# Shaping a minibinder against HflD

A phenylalanine stands out from a helix of the bacterial high frequency lysogenization protein HflD homolog, with two leucines beside it and positively charged side chains all around. This greasy patch forms one side of the binding site, and neighboring helices and loops supply the rest.

Target sequence: MRHSDEDRTLALAGIFQAAALVRDLARTGQTAQDSMQASIHSLFLIDAEDVPDVFGGVSGVSRGLDILSAYVGQNKNPENMEVLSYVFTLMHLTKKFLRNNSMVDHVAESIQKLQRQKDYFDSLNSDETNLNSTVVSRLAEIYSETISTLQPRIMVKGEPAWLQQEAVVEKIRSLLLAGLRAAVLWNQVGGGRFQFLLRRKQYAAMAGSLLGDG

Starting minibinder, 92 residues: MKKINGKYYVTDEELYDILNGLAEYASFLFIPDREEKKKLVLGFLKKIPKFFSLDLDYLKKKYKKVHKDFVKAFGDKPDDPDNLTGLLDDDR

This is the structural model for those sequences.
Amino acid sequence: MRHSDEDRTLALAGIFQAAALVRDLARTGQTAQDSMQASIHSLFLIDAEDVPDVFGGVSGVSRGLDILSAYVGQNKNPENMEVLSYVFTLMHLTKKFLRNNSMVDHVAESIQKLQRQKDYFDSLNSDETNLNSTVVSRLAEIYSETISTLQPRIMVKGEPAWLQQEAVVEKIRSLLLAGLRAAVLWNQVGGGRFQFLLRRKQYAAMAGSLLGDG
Amino acid sequence: MKKINGKYYVTDEELYDILNGLAEYASFLFIPDREEKKKLVLGFLKKIPKFFSLDLDYLKKKYKKVHKDFVKAFGDKPDDPDNLTGLLDDDR
Repeated sequence: MRHSDEDRTLALAGIFQAAALVRDLARTGQTAQDSMQASIHSLFLIDAEDVPDVFGGVSGVSRGLDILSAYVGQNKNPENMEVLSYVFTLMHLTKKFLRNNSMVDHVAESIQKLQRQKDYFDSLNSDETNLNSTVVSRLAEIYSETISTLQPRIMVKGEPAWLQQEAVVEKIRSLLLAGLRAAVLWNQVGGGRFQFLLRRKQYAAMAGSLLGDG
Repeated sequence: MKKINGKYYVTDEELYDILNGLAEYASFLFIPDREEKKKLVLGFLKKIPKFFSLDLDYLKKKYKKVHKDFVKAFGDKPDDPDNLTGLLDDDR
């Protein structure tokens, strides 16, 4: 039973992390590289046996855990307001996404195809230690073809200078897709919007505990 | 909150926190269709009596007050509560 609460907390942290990385990119054009890599790579880890493995371990969502742990105590924090908007919209859109079987299948097939292309590129170039820009661009296309057709659309706010750059927009869309992946996982492990509202203090406390446990 | 015989019991403070969370959710979830948002909020309020020994009409009144306080703290954003308030008022 405690492992089930930990699994739900990690999935929830994955949503918060993706949302926070989107906020960072929209505001500054930059975000934490290792956190972005963990969130993006989770899209390709469909067959992971344990929830932490989806993110490359608990450390892969440490930024999401940090934000979630502070969430309840600072409800009026302006920085958390943008993140909360993305998190709640992702949760809402995930319910619509999961009811659309053809869209679910299209995303799954597109990710599998992209994974084979990614594996091929990685086999040709041993210097691939960071995210390949082609992979990010392709993930952004998948988001635009599917999730962007759902209502409501996620309205990302930030500095126009960054939001006009295609590379930044592609990272944002890829991270929104990763946020959706985390929201799907949240539902799979027994999460839900009502359970979140009821138990958000418990999840915040668990997030703090997971950060404190090395 | 305590769970006794499959039911949860909440203090007034815990209930305020839950309703504040719902006000936060409703305010930051962007849904342009006002009727869809009203149905969502009412749906959450209707689930609360299933877990607690609480009256739905009491919850609606408490939510309206909590939501007004929340909106005042954030100013005029992101949603105007007057349309949500109107929907909740006519369930008598």

All the structures and binding outcomes here come from computation, and none has been measured. In the starting model, the binder's first helix and the loop after it lie against the target's Met81 to His92 stretch, while its first two helices share the patch made by target Phe194, Leu197 and Leu198. Each mutant is built on the best design so far, called the reference, and compared with it. All edits are to the binder.

Mutant 1. L40D/F44L changes two residues in the second helix: Leu40 grazes target Arg193, and Phe44 rests on target Arg193, Phe194 and Leu197. The mutant is predicted to bind far worse, and it cannot be placed reliably on the target. A new charge beside a hydrophobic patch could be responsible, as could the missing ring, and this pair does not separate them.

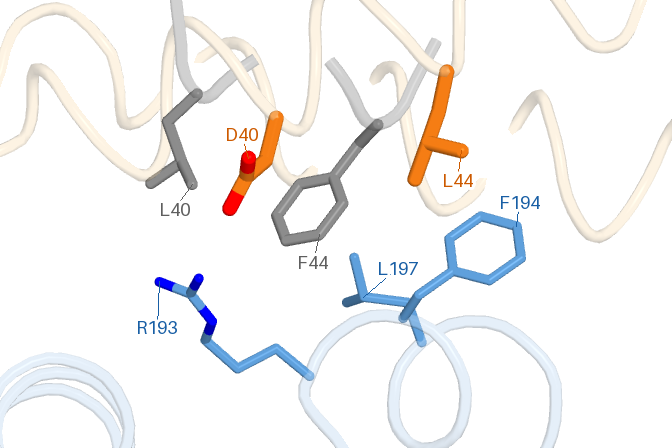
L40D/F44L laid onto the reference pose, with old side chains in gray, new ones in orange, and target Arg193, Phe194 and Leu197 in blue. Here and below, any dashes link polar atoms that lie close in one sampled model; the discussion ignores those that don't recur across predictions.

Mutant 2. D17Y/E24M replaces two acids in the first helix. Asp17 forms a salt bridge with target Lys201 and a backbone hydrogen bond to target Arg200, while Glu24 hydrogen-bonds to target Tyr71 and touches target Leu84. By the score, the result is far inferior. No dependable pose emerges, possibly because these polar contacts help align the helix.

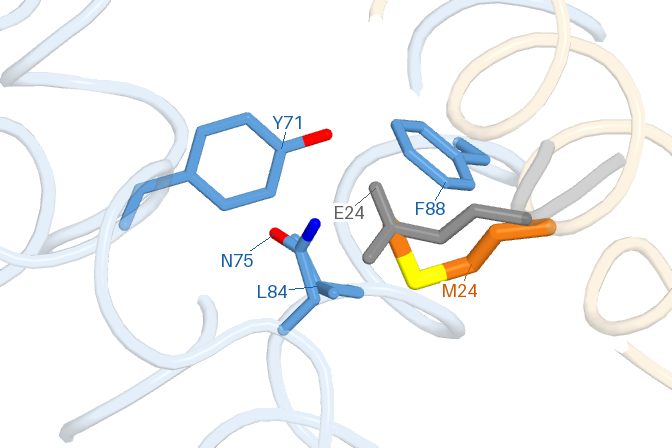
E24M laid onto the reference pose, near target Tyr71, Asn75, Leu84 and Phe88.

Mutant 3. E24D/L40K shortens the acid that reaches target Tyr71 and puts lysine in place of the leucine near target Arg193. Predicted binding is worse, and the pose is uncertain. Aspartate may fall short of the tyrosine, or lysine may sit poorly next to another positive charge.

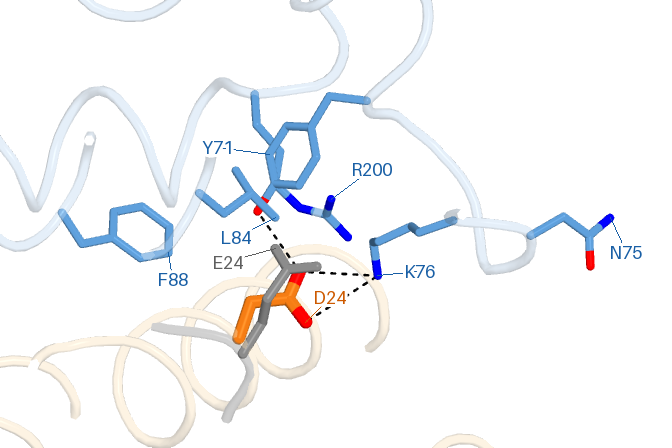
E24D with target residues including Tyr71, Lys76, Leu84 and Arg200.

Mutant 4. L29V trims a loop residue that lies against target Phe88, Thr89 and His92. This mutant is predicted to bind better and becomes the reference. Valine keeps the contacts with target Phe88 and His92. Binder Phe30 gains a backbone hydrogen bond to target Thr89, and both it and binder Pro32 reach target Pro152, although binder Glu24 loses touch with target Leu84. The smaller side chain probably lets the loop settle closer.

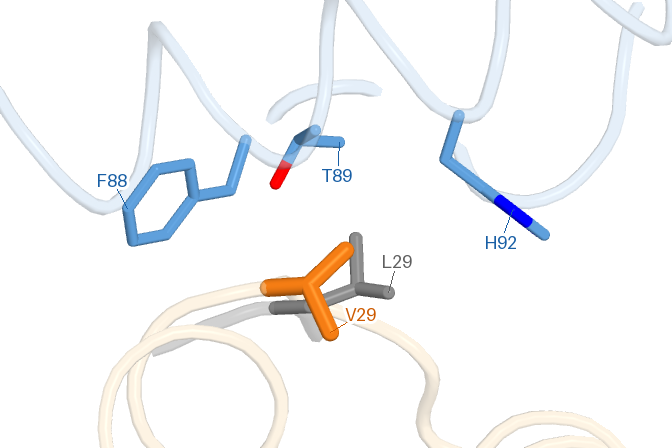
L29V beside target Phe88, Thr89 and His92.

Mutant 5. Y58F/F74Y exchanges aromatics in the third helix, where Tyr58 has no lasting target contact and Phe74 leans on target Lys76. The score is about level, so the reference stays. Phe58 remains off the interface, and Tyr74 touches target Met81 as well as Lys76, to no evident benefit.

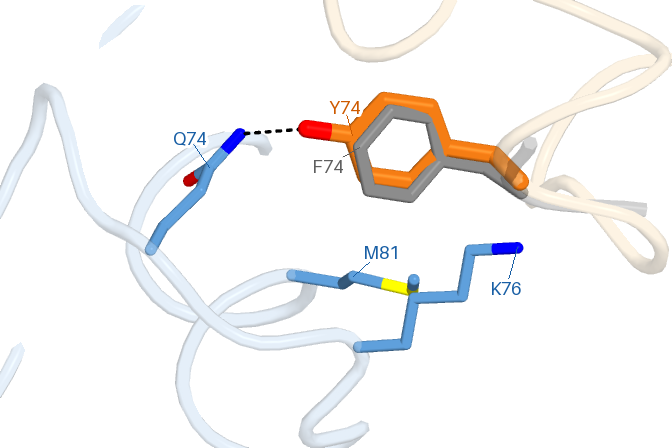
F74Y with target Gln74, Lys76 and Met81.

Mutant 6. L40S/F44K puts polar residues in place of Leu40, at the fringe of target Arg193, and Phe44, which covers target Arg193, Phe194 and Leu197. The mutant is far inferior by the score and has no trustworthy pose. Removing two hydrophobic side chains may spoil this face of the helix, and the arginine may repel the lysine.

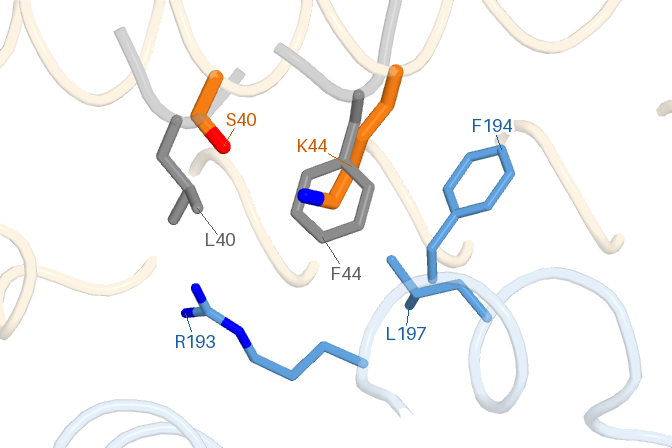
L40S/F44K near target Arg193, Phe194 and Leu197.

Mutant 7. F74Y/D76L again adds a hydroxyl to the ring on target Lys76, and also replaces Asp76, a loop residue with no stable target contact. The pair is superior by the score, and both edits carry forward. The binder shifts, and Tyr74 now meets target Asn75, Lys76 and Met81, while Leu76 stays off the interface. Since F74Y brings no gain in mutant 5, D76L may act indirectly or together with it, though the contacts do not show how.

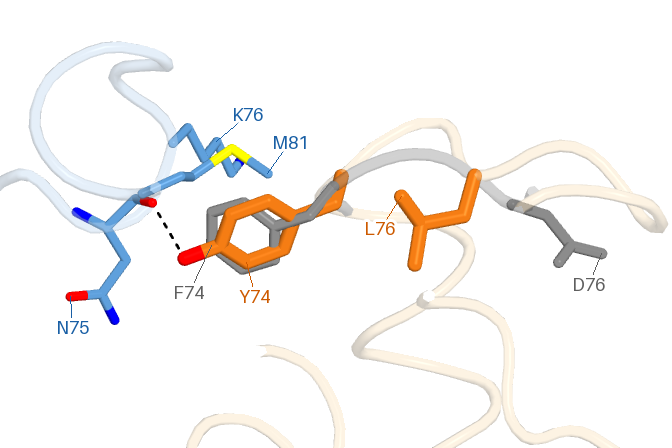
F74Y/D76L with target Asn75, Lys76 and Met81.

Mutant 8. K47E reverses the charge of a second-helix residue lying against target Phe194. Predicted binding is essentially unchanged, and the edit is not kept. Glu47 touches the same ring, while binder Tyr74 loses target Asn75. The contact at position 47 probably relies on the carbon stem that both side chains have.

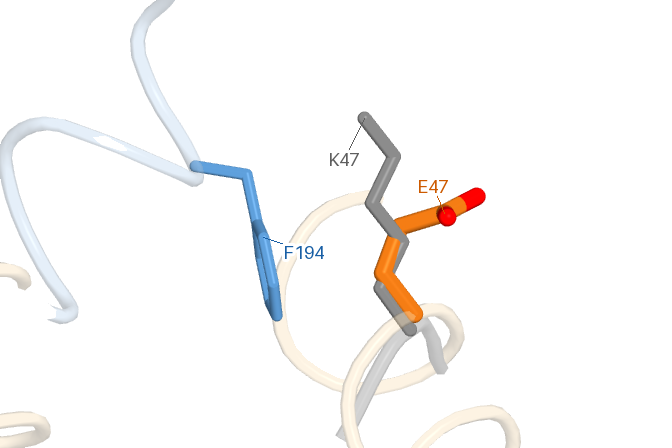
K47E next to target Phe194.

Mutant 9. E24L alone removes the acid that hydrogen-bonds to target Tyr71 and, in this reference, contacts target Leu84. It is predicted to bind worse. Leucine only brushes target Tyr71, Phe88 and Arg200, and binder Tyr74 again loses target Asn75. This suggests that the glutamate's hydrogen bond is worth more here than extra hydrophobic surface.

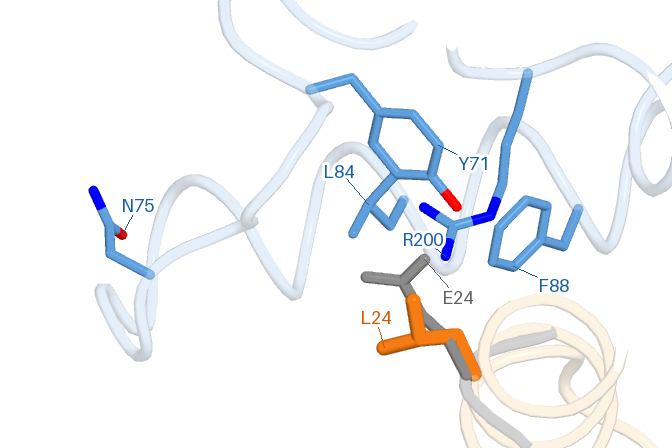
E24L among target Tyr71, Asn75, Leu84, Phe88 and Arg200.

Mutant 10. E24Y/V29Y installs tyrosines at Glu24, the partner of target Tyr71, and at Val29, which now sits against target Phe88, Thr89 and His92. Binding is predicted to be far worse, with no convincing placement of the binder. Losing the acid and crowding the loop are both plausible causes.

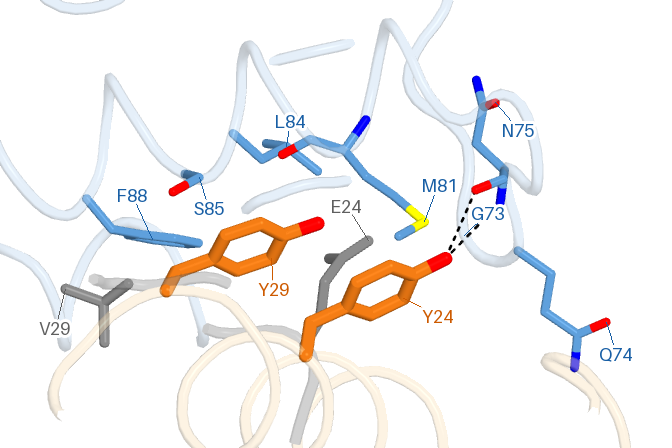
E24Y/V29Y with target residues including Asn75, Met81, Leu84, Ser85 and Phe88.

Mutant 11. V29Q/K47I alters the valine on target Phe88, Thr89 and His92, along with the lysine on target Phe194. This combination is inferior by the score. Ile47 keeps its contact, but Gln29 retains only target Phe88. Elsewhere, binder Glu24 gains a salt bridge to target Lys76, and binder Tyr74 loses target Asn75. Looser packing at position 29 seems the likelier cause, although neither edit is tested alone.

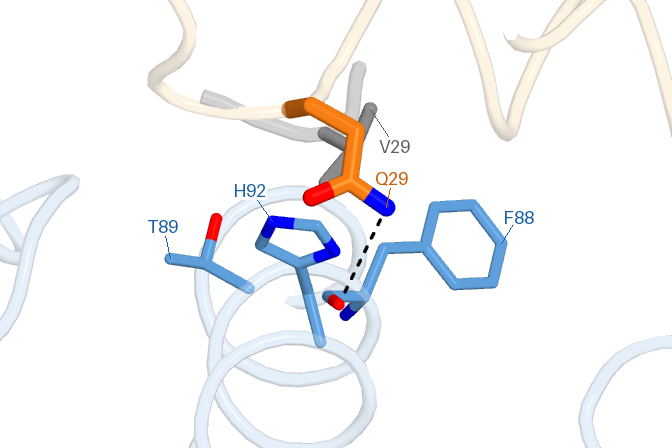
V29Q beside target Phe88, Thr89 and His92.

Mutant 12. I48L/Y74F reshapes a second-helix contact with target Phe194 and takes the hydroxyl off the ring touching target Asn75, Lys76 and Met81. It scores about the same as the reference, which stands. Leu48 still meets target Phe194, and Phe74 keeps only target Met81. Binder Tyr25 picks up target Leu197 as binder Phe44 leaves target Arg193. Both edited positions appear to accept close substitutes.

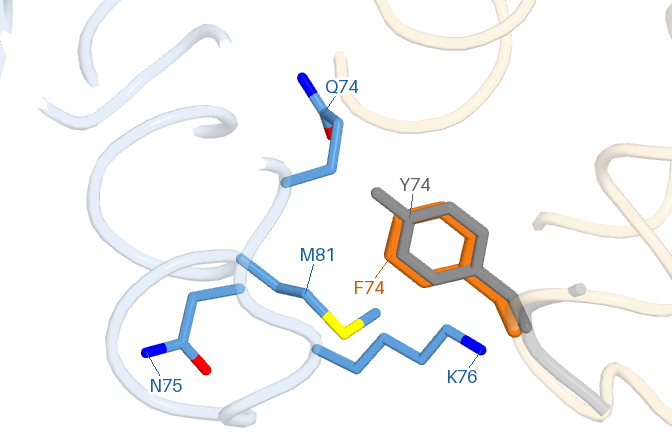
Y74F with target Gln74, Asn75, Lys76 and Met81.

Mutant 13. F44W enlarges the ring resting on target Arg193, Phe194 and Leu197. The mutant is predicted to bind about equally well, so phenylalanine stays. Tryptophan touches target Arg193 and Leu197 but not Phe194, and a salt bridge from binder Glu36 to target Lys96 disappears. There seems to be room for the bulk, but no reward for it.

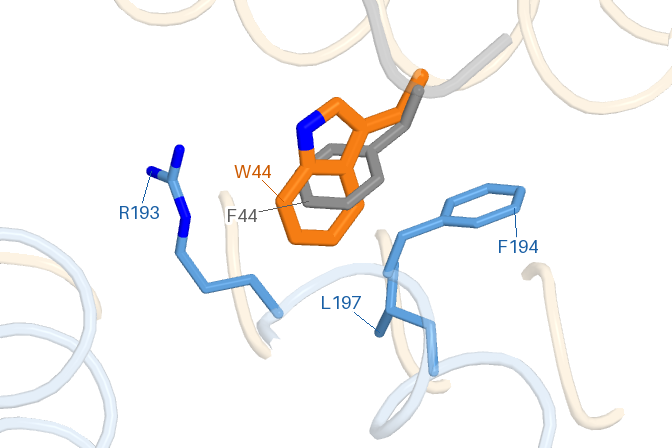
F44W near target Arg193, Phe194 and Leu197.

Mutant 14. F30Q/P49S changes loop residue Phe30, which touches target Thr89, Pro152 and Met155, and second-helix Pro49, which has no persistent target contact. The result is far superior by the score and becomes the reference. Gln30 keeps the backbone hydrogen bond to target Thr89 and the packing against Thr89 and Met155, and adds hydrogen bonds to target Ser85 and the Met155 backbone. Binder Tyr25 also gains a hydrogen bond to target Arg193, while binder Phe51 and Ala73 meet target Leu198 and Lys76, respectively. Glutamine's amide may help by bridging a target helix and loop, but removing a proline may also steady the binder's helix, so the credit cannot be assigned.

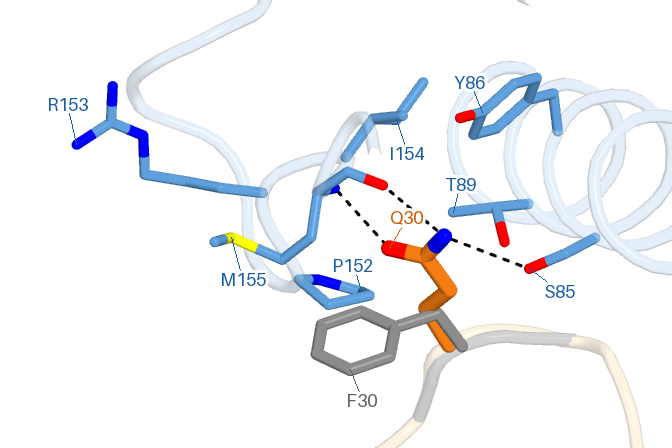
F30Q with target residues including Ser85, Thr89, Pro152 and Met155.

Mutant 15. F44L, now by itself, removes the ring that contacts target Arg193, Phe194 and Leu197. Predicted binding hardly changes, and the reference is retained. Leucine still covers target Phe194 and Leu197, although binder Tyr25 loses its bond to target Arg193 and binder Ala73 leaves target Lys76. A hydrophobic side chain apparently suffices. That points toward L40D as the problem in mutant 1, with the caution that the backgrounds differ.

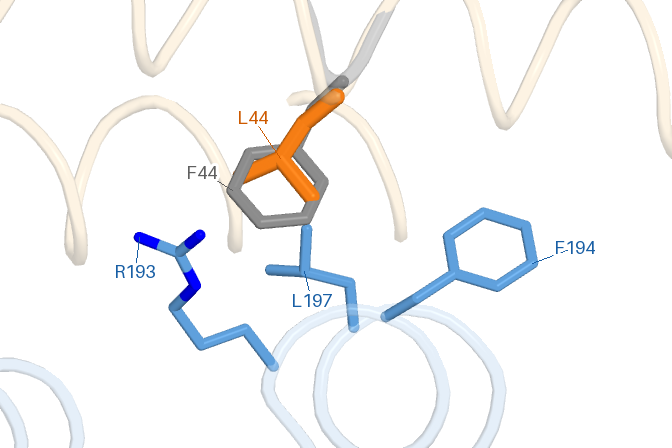
F44L beside target Arg193, Phe194 and Leu197.

The best design overall is mutant 14, which carries L29V/F30Q/P49S/F74Y/D76L. It is predicted to bind far better than the start, with a confidently modelled interface.

Final sequence: MKKINGKYYVTDEELYDILNGLAEYASFVQIPDREEKKKLVLGFLKKISKFFSLDLDYLKKKYKKVHKDFVKAYGLKPDDPDNLTGLLDDDR

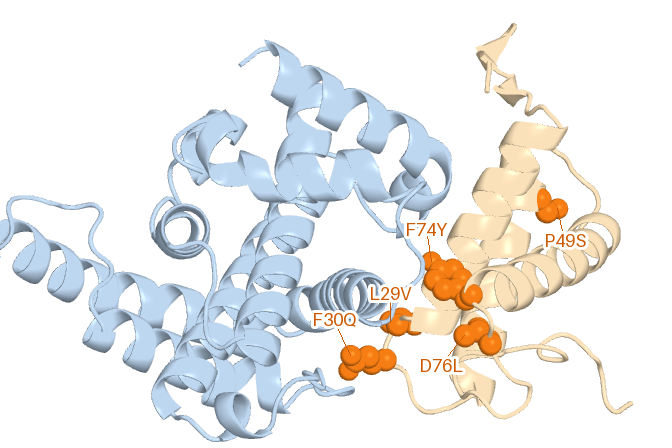
The final complex, with the target in pale blue, the binder in pale orange, and side chains that differ from the start as orange spheres.

Against this target, the predictions favor hydrophobic cover for target Phe194, Leu197 and Leu198, supplied mainly by binder Ile18, Leu22, Phe44, Ile48, Phe51 and Phe52. The exact shapes are flexible: position 44 accepts phenylalanine, leucine or tryptophan, and neighboring position 47 takes either charge. Binder Tyr25 and Phe28 lay their rings against target Phe88, and an aromatic at binder position 74 sits by target Met81.

The predictions are more selective around the binder's loop and polar contacts. They favor a compact valine at 29, a hydrogen-bonding glutamine at 30 (tested only with serine at 49), and a glutamate at 24 that reaches target Tyr71. They argue against replacing that glutamate and, on the weaker evidence of paired edits, against long polar or aromatic side chains at 29, polar or charged ones at 40 and 44, and giving up the salt bridge from binder Asp17 to target Lys201.